# A minibinder for the large subunit of molybdopterin converting factor

The target is the large subunit of *Corynebacterium* molybdopterin converting factor, an enzyme of molybdenum cofactor synthesis.

Target sequence: MSTNPADPSYVAQDTGVLLGAEISNQPLQAPDISTPTMGAVVRFDGIVRNHDGGHGGVELLTYTCHPSAPQRIQEVAEEVLKDHPDVRLWCAHRIGDLQVGDAAFIVLAASAHRQAAFDAASTLADRVKAEVPIWKEQQFNDGNATWVGLE

Starting binder, 90 residues: MKEVKRELIKIKKRKAYDKKGKEIPVLAVRLKDPNGTWIILLLAEILKDGYILHYYDLKGKAVKLKAKNEKELEKMIYKILNDVYNEFFN

Here is the predicted structure of the unmutated complex.
Amino acid sequence: MSTNPADPSYVAQDTGVLLGAEISNQPLQAPDISTPTMGAVVRFDGIVRNHDGGHGGVELLTYTCHPSAPQRIQEVAEEVLKDHPDVRLWCAHRIGDLQVGDAAFIVLAASAHRQAAFDAASTLADRVKAEVPIWKEQQFNDGNATWVGLE
Amino acid sequence: MKEVKRELIKIKKRKAYDKKGKEIPVLAVRLKDPNGTWIILLLAEILKDGYILHYYDLKGKAVKLKAKNEKELEKMIYKILNDVYNEFFN
Repeated sequence: MSTNPADPSYVAQDTGVLLGAEISNQPLQAPDISTPTMGAVVRFDGIVRNHDGGHGGVELLTYTCHPSAPQRIQEVAEEVLKDHPDVRLWCAHRIGDLQVGDAAFIVLAASAHRQAAFDAASTLADRVKAEVPIWKEQQFNDGNATWVGLE
Repeated sequence: MKEVKRELIKIKKRKAYDKKGKEIPVLAVRLKDPNGTWIILLLAEILKDGYILHYYDLKGKAVKLKAKNEKELEKMIYKILNDVYNEFFN
């Protein structure tokens, strides 16, 4: 491990790190992904909104996941890291009952360069949504309940 | 190989939305896991002349299957739930 800042490997030693990729039934707690060698940190929050699918008045959002989801989110994150080796990554998706304003999904990316952090964060967020088997059900304040995620 | 017991299965009529926001009537099929949590494992889209099952296979890949009637739907539901139960919960 290099201790010399002039060595090209000094920054590289902190990259290529997946800090975690998790499914959690508790409020999400994002780690500190930064290191002194990383000048950019990007965070994406997927927050429960008060409307969805053209409906207002969302009161409760329930996420459940297929039992394979904990392994799938880990696999997806590892693949993204392989394609974006200059970053540090973390993500987590919450399951259970969430209220408006709760974070359902958090992605963190850190890099020495701003664009690398943005690209990795965007890619990870897109791929988790597309490839990790998580269902959501929305309940509205008029007593109706709906599901979102069908094609 | 165990068959999943009916008491671990819950089926409710719900509304779902496609990615364009169109409302779709579905049957939401839940399985109770060992921790007591009800997990949605499939949605059966209700058609005039049958059903489309939307679910995930054992590796987490999205699958669609068509069932012609209620009898075929029930058979498919039990097979899917038994596979998940035996792979992950047994």

The target's site includes strand residues W135, E137 and T146 to V148, the following loop through E151, and a patch running from T64 to R72. All structures and binding effects here come from calculation, with none measured. Each mutant is compared with the parent, the best design up to that point.

## The strands facing W135, W147 and L150

What does I24->V do in the binder's strand 2, where I24 has no lasting contact with the target? Predicted binding is improved, and the edit is carried forward. V24 only grazes target L150, while the binder loses its G60 hydrogen bond to S68 and its K64 salt bridge with E151. These contacts do not explain the gain.

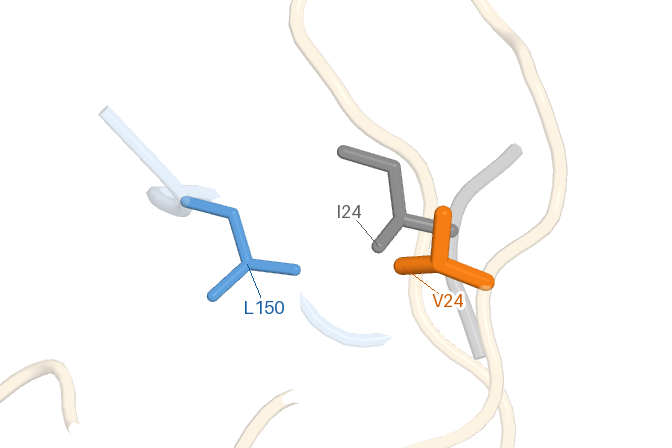
I24->V near target L150, with the old side chain gray, the new one orange and target residues blue. The close-ups each come from a single predicted structure, whose polar contacts are dashed; some don't hold up in repeat predictions, and the text doesn't count them.

How does M1->H/R30->K/I40->Q/L42->A fare? Binder M1 and L42 have no stable target contacts, R30 pairs with target E137 and touches W147, and I40 lies against W135 and W147. The mutant is a poorer predicted binder. K30 keeps the arginine's contacts, H1 makes none, and A42 brushes W135. Q40 still meets the tryptophans and forms a backbone hydrogen bond to W135. A polar amide against these rings may be costly, but the edits cannot be separated here.

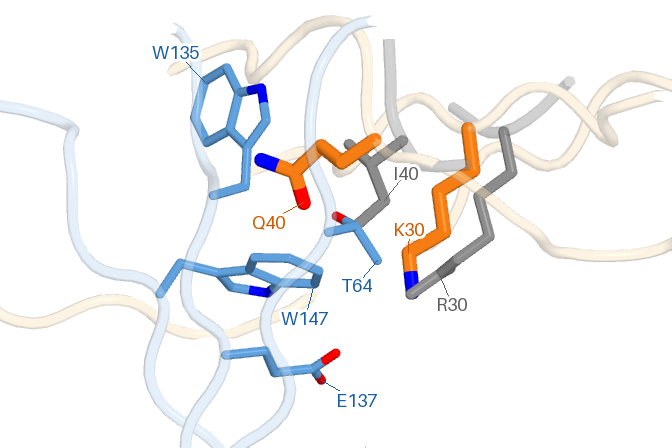
I40->Q and R30->K with target T64, W135, E137 and W147.

What follows from L43->Q, in strand 3, where the leucine rests on target W135 and L150? Predicted binding is greatly reduced. Q43 touches W147 instead, while binder R14 and A16 come away from W147, and A16 from L150 too. The leucine probably fills a hydrophobic space where an amide would shed water without finding hydrogen-bond partners.

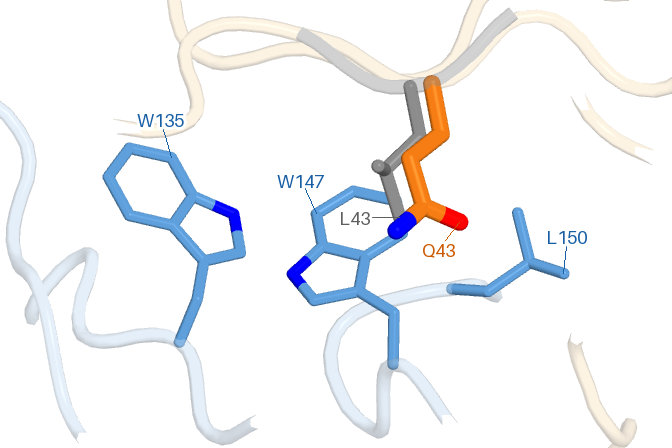
L43->Q with target W135, W147 and L150.

And I40->Q alone, replacing the isoleucine that lies against target W135 and W147? The calculation strongly disfavors it. Q40 holds only W147, and the backbone hydrogen bonds from binder K15 and Y17 to W147 disappear, a loss that a new K19 salt bridge with E151 does not offset. Nonpolar packing here seems to support the pairing of binder strand 1 with the target's strand.

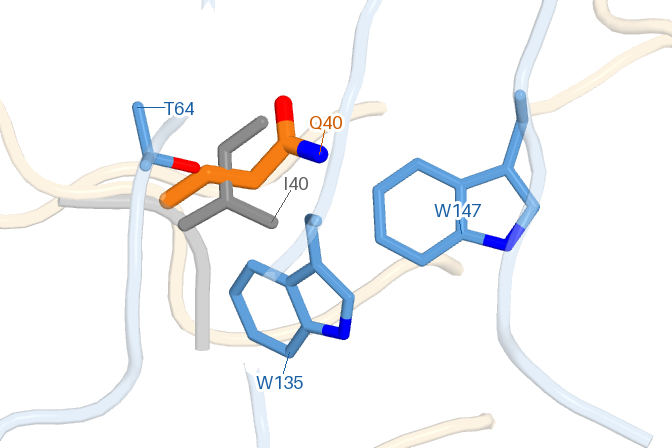
I40->Q with target T64, W135 and W147.

What happens with A28->V, where the strand 2 alanine only just reaches target W147? Predicted binding is essentially unchanged, so the parent keeps A28. The valine does settle against the ring, which suggests there is room for it but little to gain.

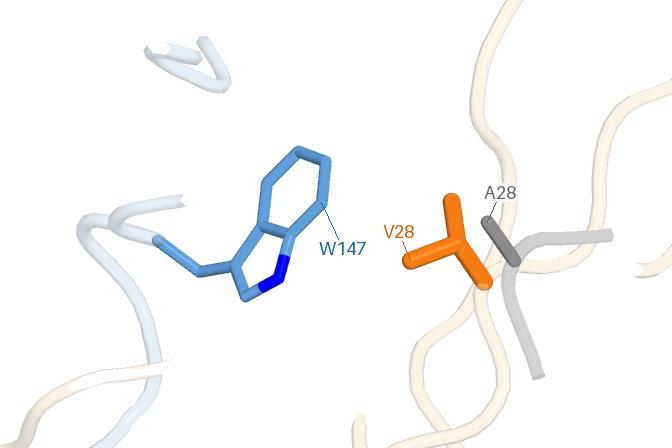
A28->V beside target W147.

## The patch around R72 and P67

What is the effect of K61->Y, in strand 5, where the lysine sits close to target R72? This mutant is a better predicted binder and becomes the parent. Y61 lies against R72 and hydrogen-bonds to it, and the backbone bond from binder G60 to target S68 returns. The likely reason is that repulsion between positive charges gives way to a neutral ring well suited to meeting an arginine.

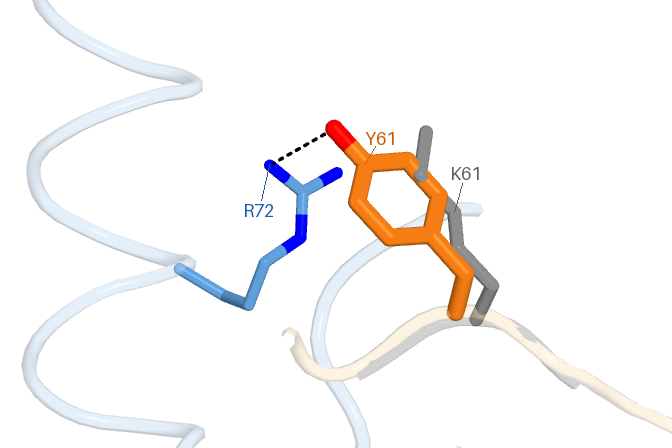
K61->Y beside target R72.

How does V84->L behave in the binder's helix, where the valine contacts target P67? Predicted binding is reduced. L84 reaches H66 as well as P67, but binder A16 loses its contact with W147. The longer side chain may nudge the binder out of position elsewhere.

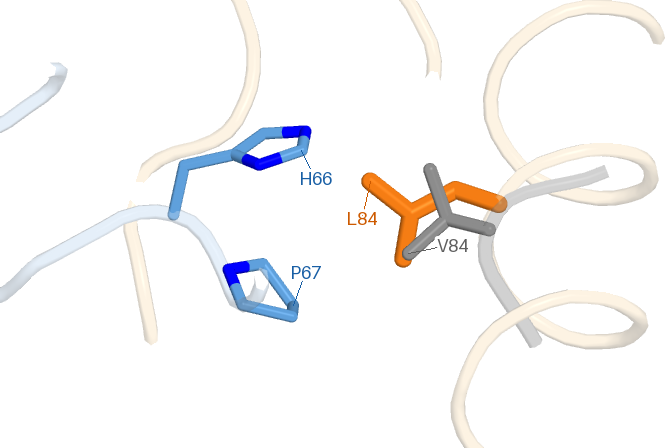
V84->L with target H66 and P67.

## The paired strand and its neighbors

What comes of Y17->I/D18->N/I40->P/Y61->K? Binder Y17 touches target H55 and T146 and bonds through its backbone to W147 and L150. D18 skims L150, I40 meets the tryptophans, and Y61 engages R72. The combination is disfavored by the calculation. I17 loses H55 but adds a backbone bond to G149, N18 still skims L150, P40 adds T64, and K61 has no lasting contact. Undoing the earlier tyrosine edit probably contributes, and proline, which lacks a backbone NH, may also strain strand 3.

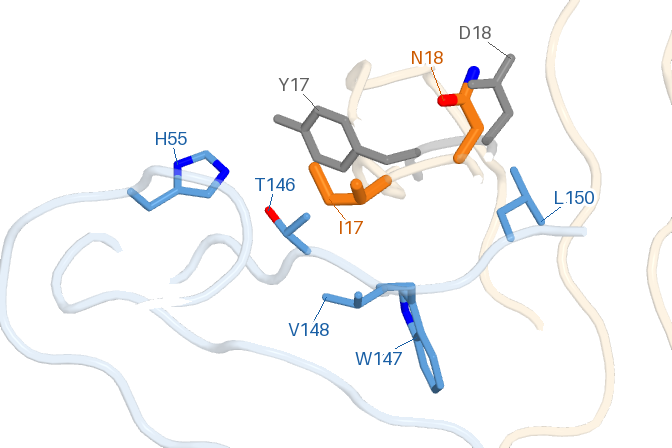
Y17->I and D18->N with target H55, T146, W147, V148 and L150.

How does I40->Y compare, with an aromatic ring replacing the isoleucine against target W135 and W147? It is a poorer predicted binder. Y40 keeps these contacts and hydrogen-bonds to E137, yet binder K15 and Y17 again lose their backbone bonds to W147. Taken with the glutamine result, this suggests that position 40 needs a compact shape as well as nonpolar character.

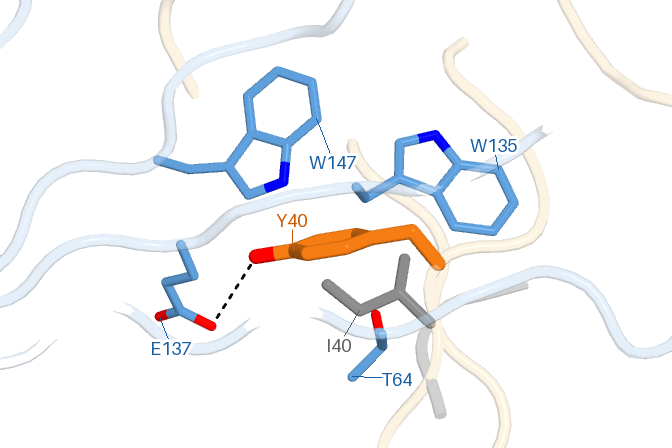
I40->Y with target T64, W135, E137 and W147.

What about K15->A/I39->D/Y61->Q/F89->Y? In the parent, K15 bonds through its backbone to target W147, I39 rests on T64 and P67, Y61 meets R72, and F89 touches P67. Predicted binding is sharply reduced, and the binder cannot be placed reliably on the target. Putting a charge at the hydrophobic position 39 and removing the ring at 61 are plausible causes, though neither is isolated.

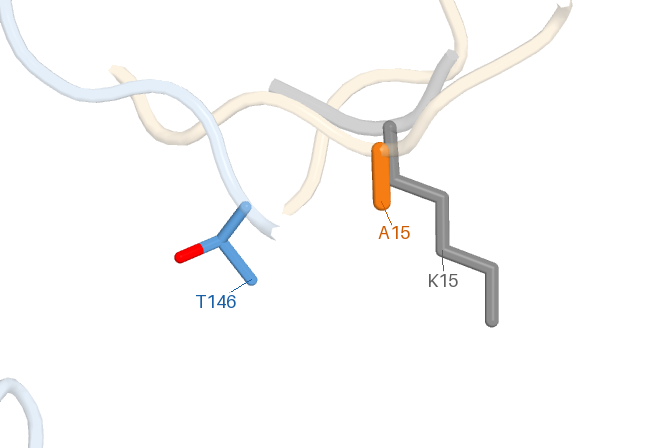
K15->A near target T146.

What does Y17->E change, given that the tyrosine touches target H55 and T146 and pairs through its backbone with W147 and L150? Predicted binding stays about level, and the edit is not kept. E17 loses H55 but retains T146 and the backbone bonds. Elsewhere, binder E23 gains a hydrogen bond to T146 and L43 loses W147. The main chain appears to matter more than the ring at this position.

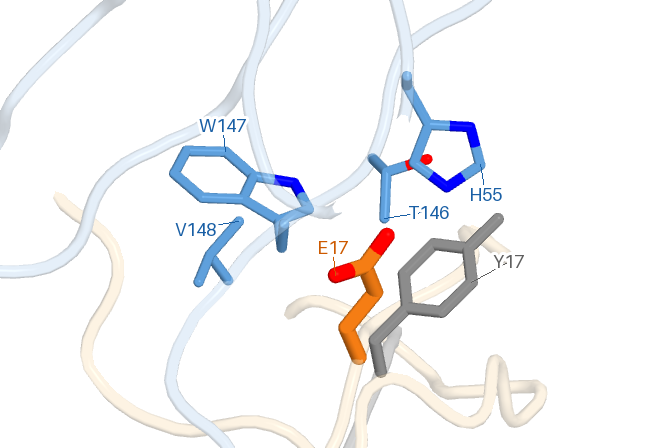
Y17->E with target H55, T146, W147 and V148.

Where does V84->M lead, with methionine replacing the valine on target P67? The result is a much poorer predicted binder. M84 still touches P67, but the backbone bonds from binder K15 and Y17 to W147, and from G60 to S68, are gone. As with leucine, extra length probably shifts the binder's seating.

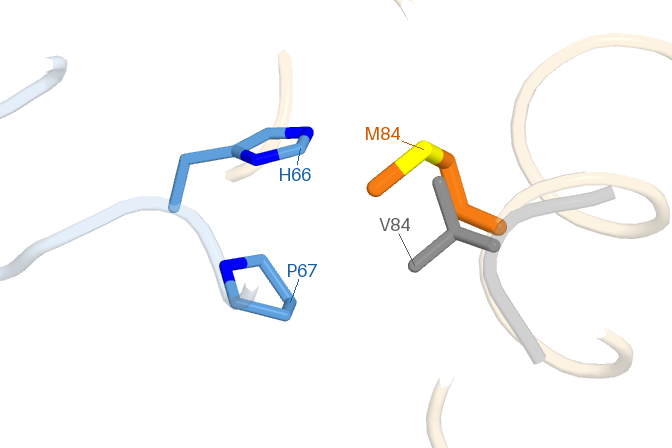
V84->M with target H66 and P67.

How does Y17->E/I39->L/L41->F/K59->E turn out? Binder Y17 lies along the target's strand, I39 contacts T64 and P67, L41 lightly touches H66 and P67, and K59 is just within reach of S68 and R72. The calculation strongly disfavors this mutant. F41 now presses on H66 and P67, while L39 and V84 lose P67. E17 retains only its backbone link to W147, and E59 remains peripheral. Since Y17->E alone is about neutral, the other edits or their combination are implicated, perhaps through crowding at P67.

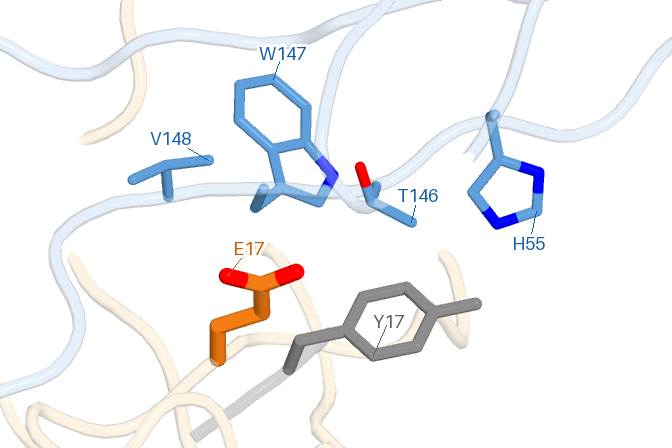
Y17->E with target H55, T146, W147 and V148.

## The rim near L150, T146 and H66

What does D18->N do by itself, at a strand 1 residue that skims target L150? Predicted binding is about the same, and the parent stands. N18 makes the same glancing contact, so the charge here seems to matter little.

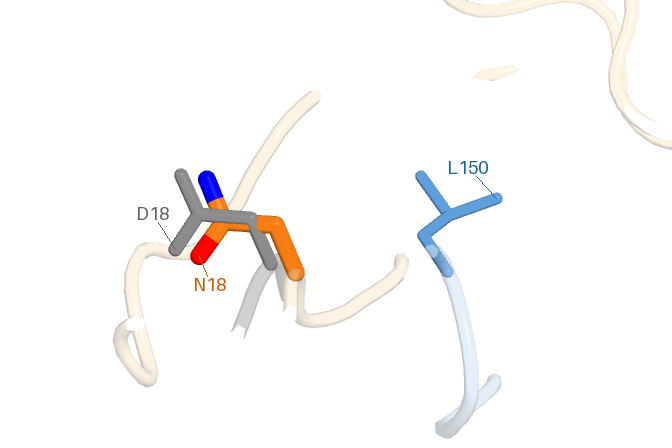
D18->N near target L150.

And E45->D, where the strand 3 glutamate is in faint contact with target L150? The calculation shows no clear preference, so E45 stays. The shorter D45 loses that contact, and binder I40 gains a backbone bond to W135. Position 45 is probably too peripheral for the shortening to count.

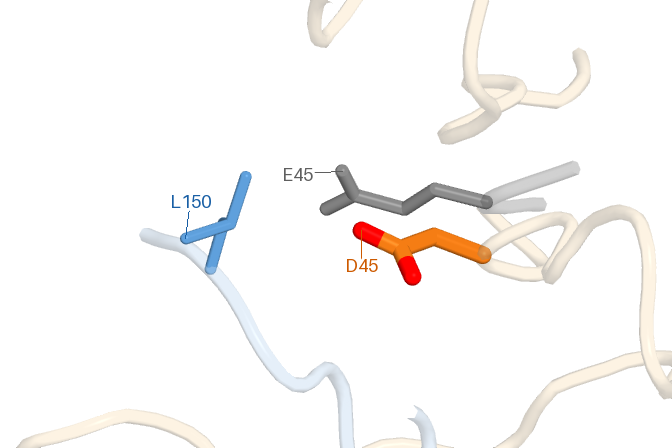
E45->D near target L150.

What results from E23->L/R30->K/E45->Q/F88->Y? Binder E23 has no regular target contact, R30 pairs with E137, E45 grazes L150, and F88 covers H66, P67 and S68. The mutant is favored by the calculation, and all four edits are carried forward. L23 brushes T146, K30 keeps the salt bridge, Q45 still grazes L150, and Y88 holds P67 and S68 but not H66. Binder Y17 gains V148, and I40 gains the backbone bond to W135. Removing negative charges may help against an acidic target, but no single edit can take the credit.

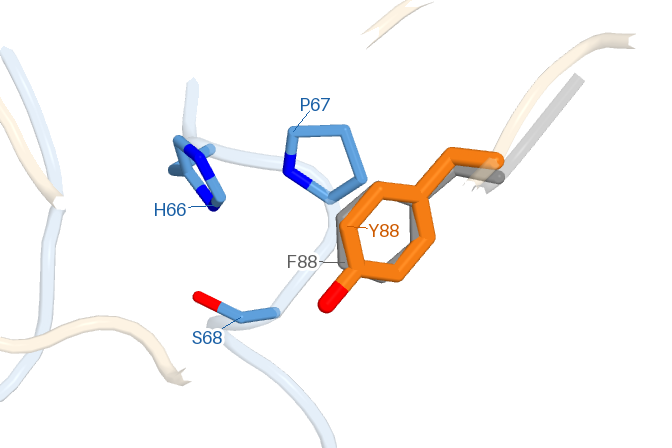
F88->Y with target H66, P67 and S68.

What is the effect of D57->K, in strand 4, where the aspartate makes only slight contact with target H66? Predicted binding is greatly reduced, with no dependable model of the complex, and the edit is dropped. So slight a contact does not explain this, though reversing the charge might disturb the binder's own structure.

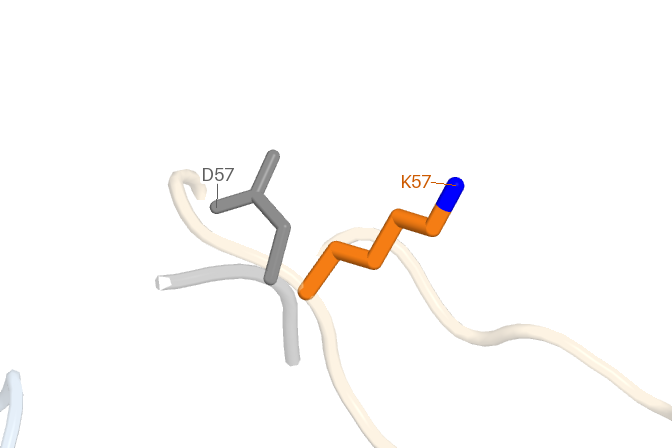
D57->K, with no target residue close enough to be drawn.

## What this target wants

The best design carries E23->L/I24->V/R30->K/E45->Q/K61->Y/F88->Y. It is a far better predicted binder than the start, and its interface is modelled with confidence.

Final sequence: MKEVKRELIKIKKRKAYDKKGKLVPVLAVKLKDPNGTWIILLLAQILKDGYILHYYDLKGYAVKLKAKNEKELEKMIYKILNDVYNEYFN

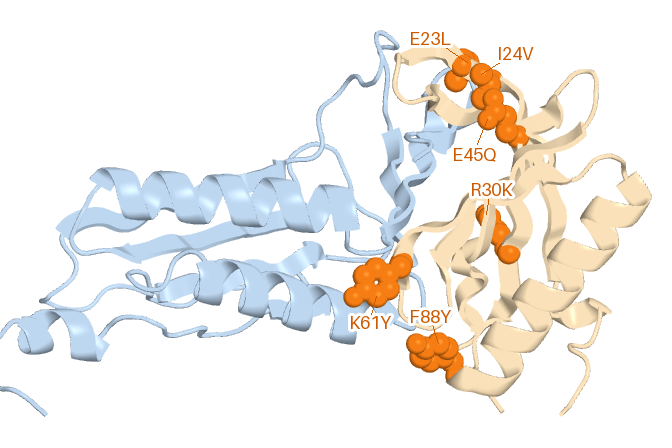
The final complex, with the target pale blue, the binder pale orange and side chains that differ from the start as orange spheres.

The predictions favor a binder strand that pairs with the target's backbone at W147 and L150, through binder positions 15 and 17. Beside it, they favor the aliphatic I40 and L43 against target W135, W147 and L150. Target P67 is covered by binder I39, V84, Y88 and F89, with the small valine preferred at 84.

At the edges, the calculation favors tyrosine over lysine at binder position 61, facing target R72. The final model also keeps positive side chains at 14 and 30 opposite target E137, and Y56 against H66, P133 and W135. Binder positions 17, 18, 28 and 45 tolerate the single edits tried.

The predictions argue against glutamine at 40 or 43, a bulky ring at 40, longer side chains at 84, and lysine at 57. An added side-chain contact is not predicted to pay when it comes at the cost of the backbone pairing with W147.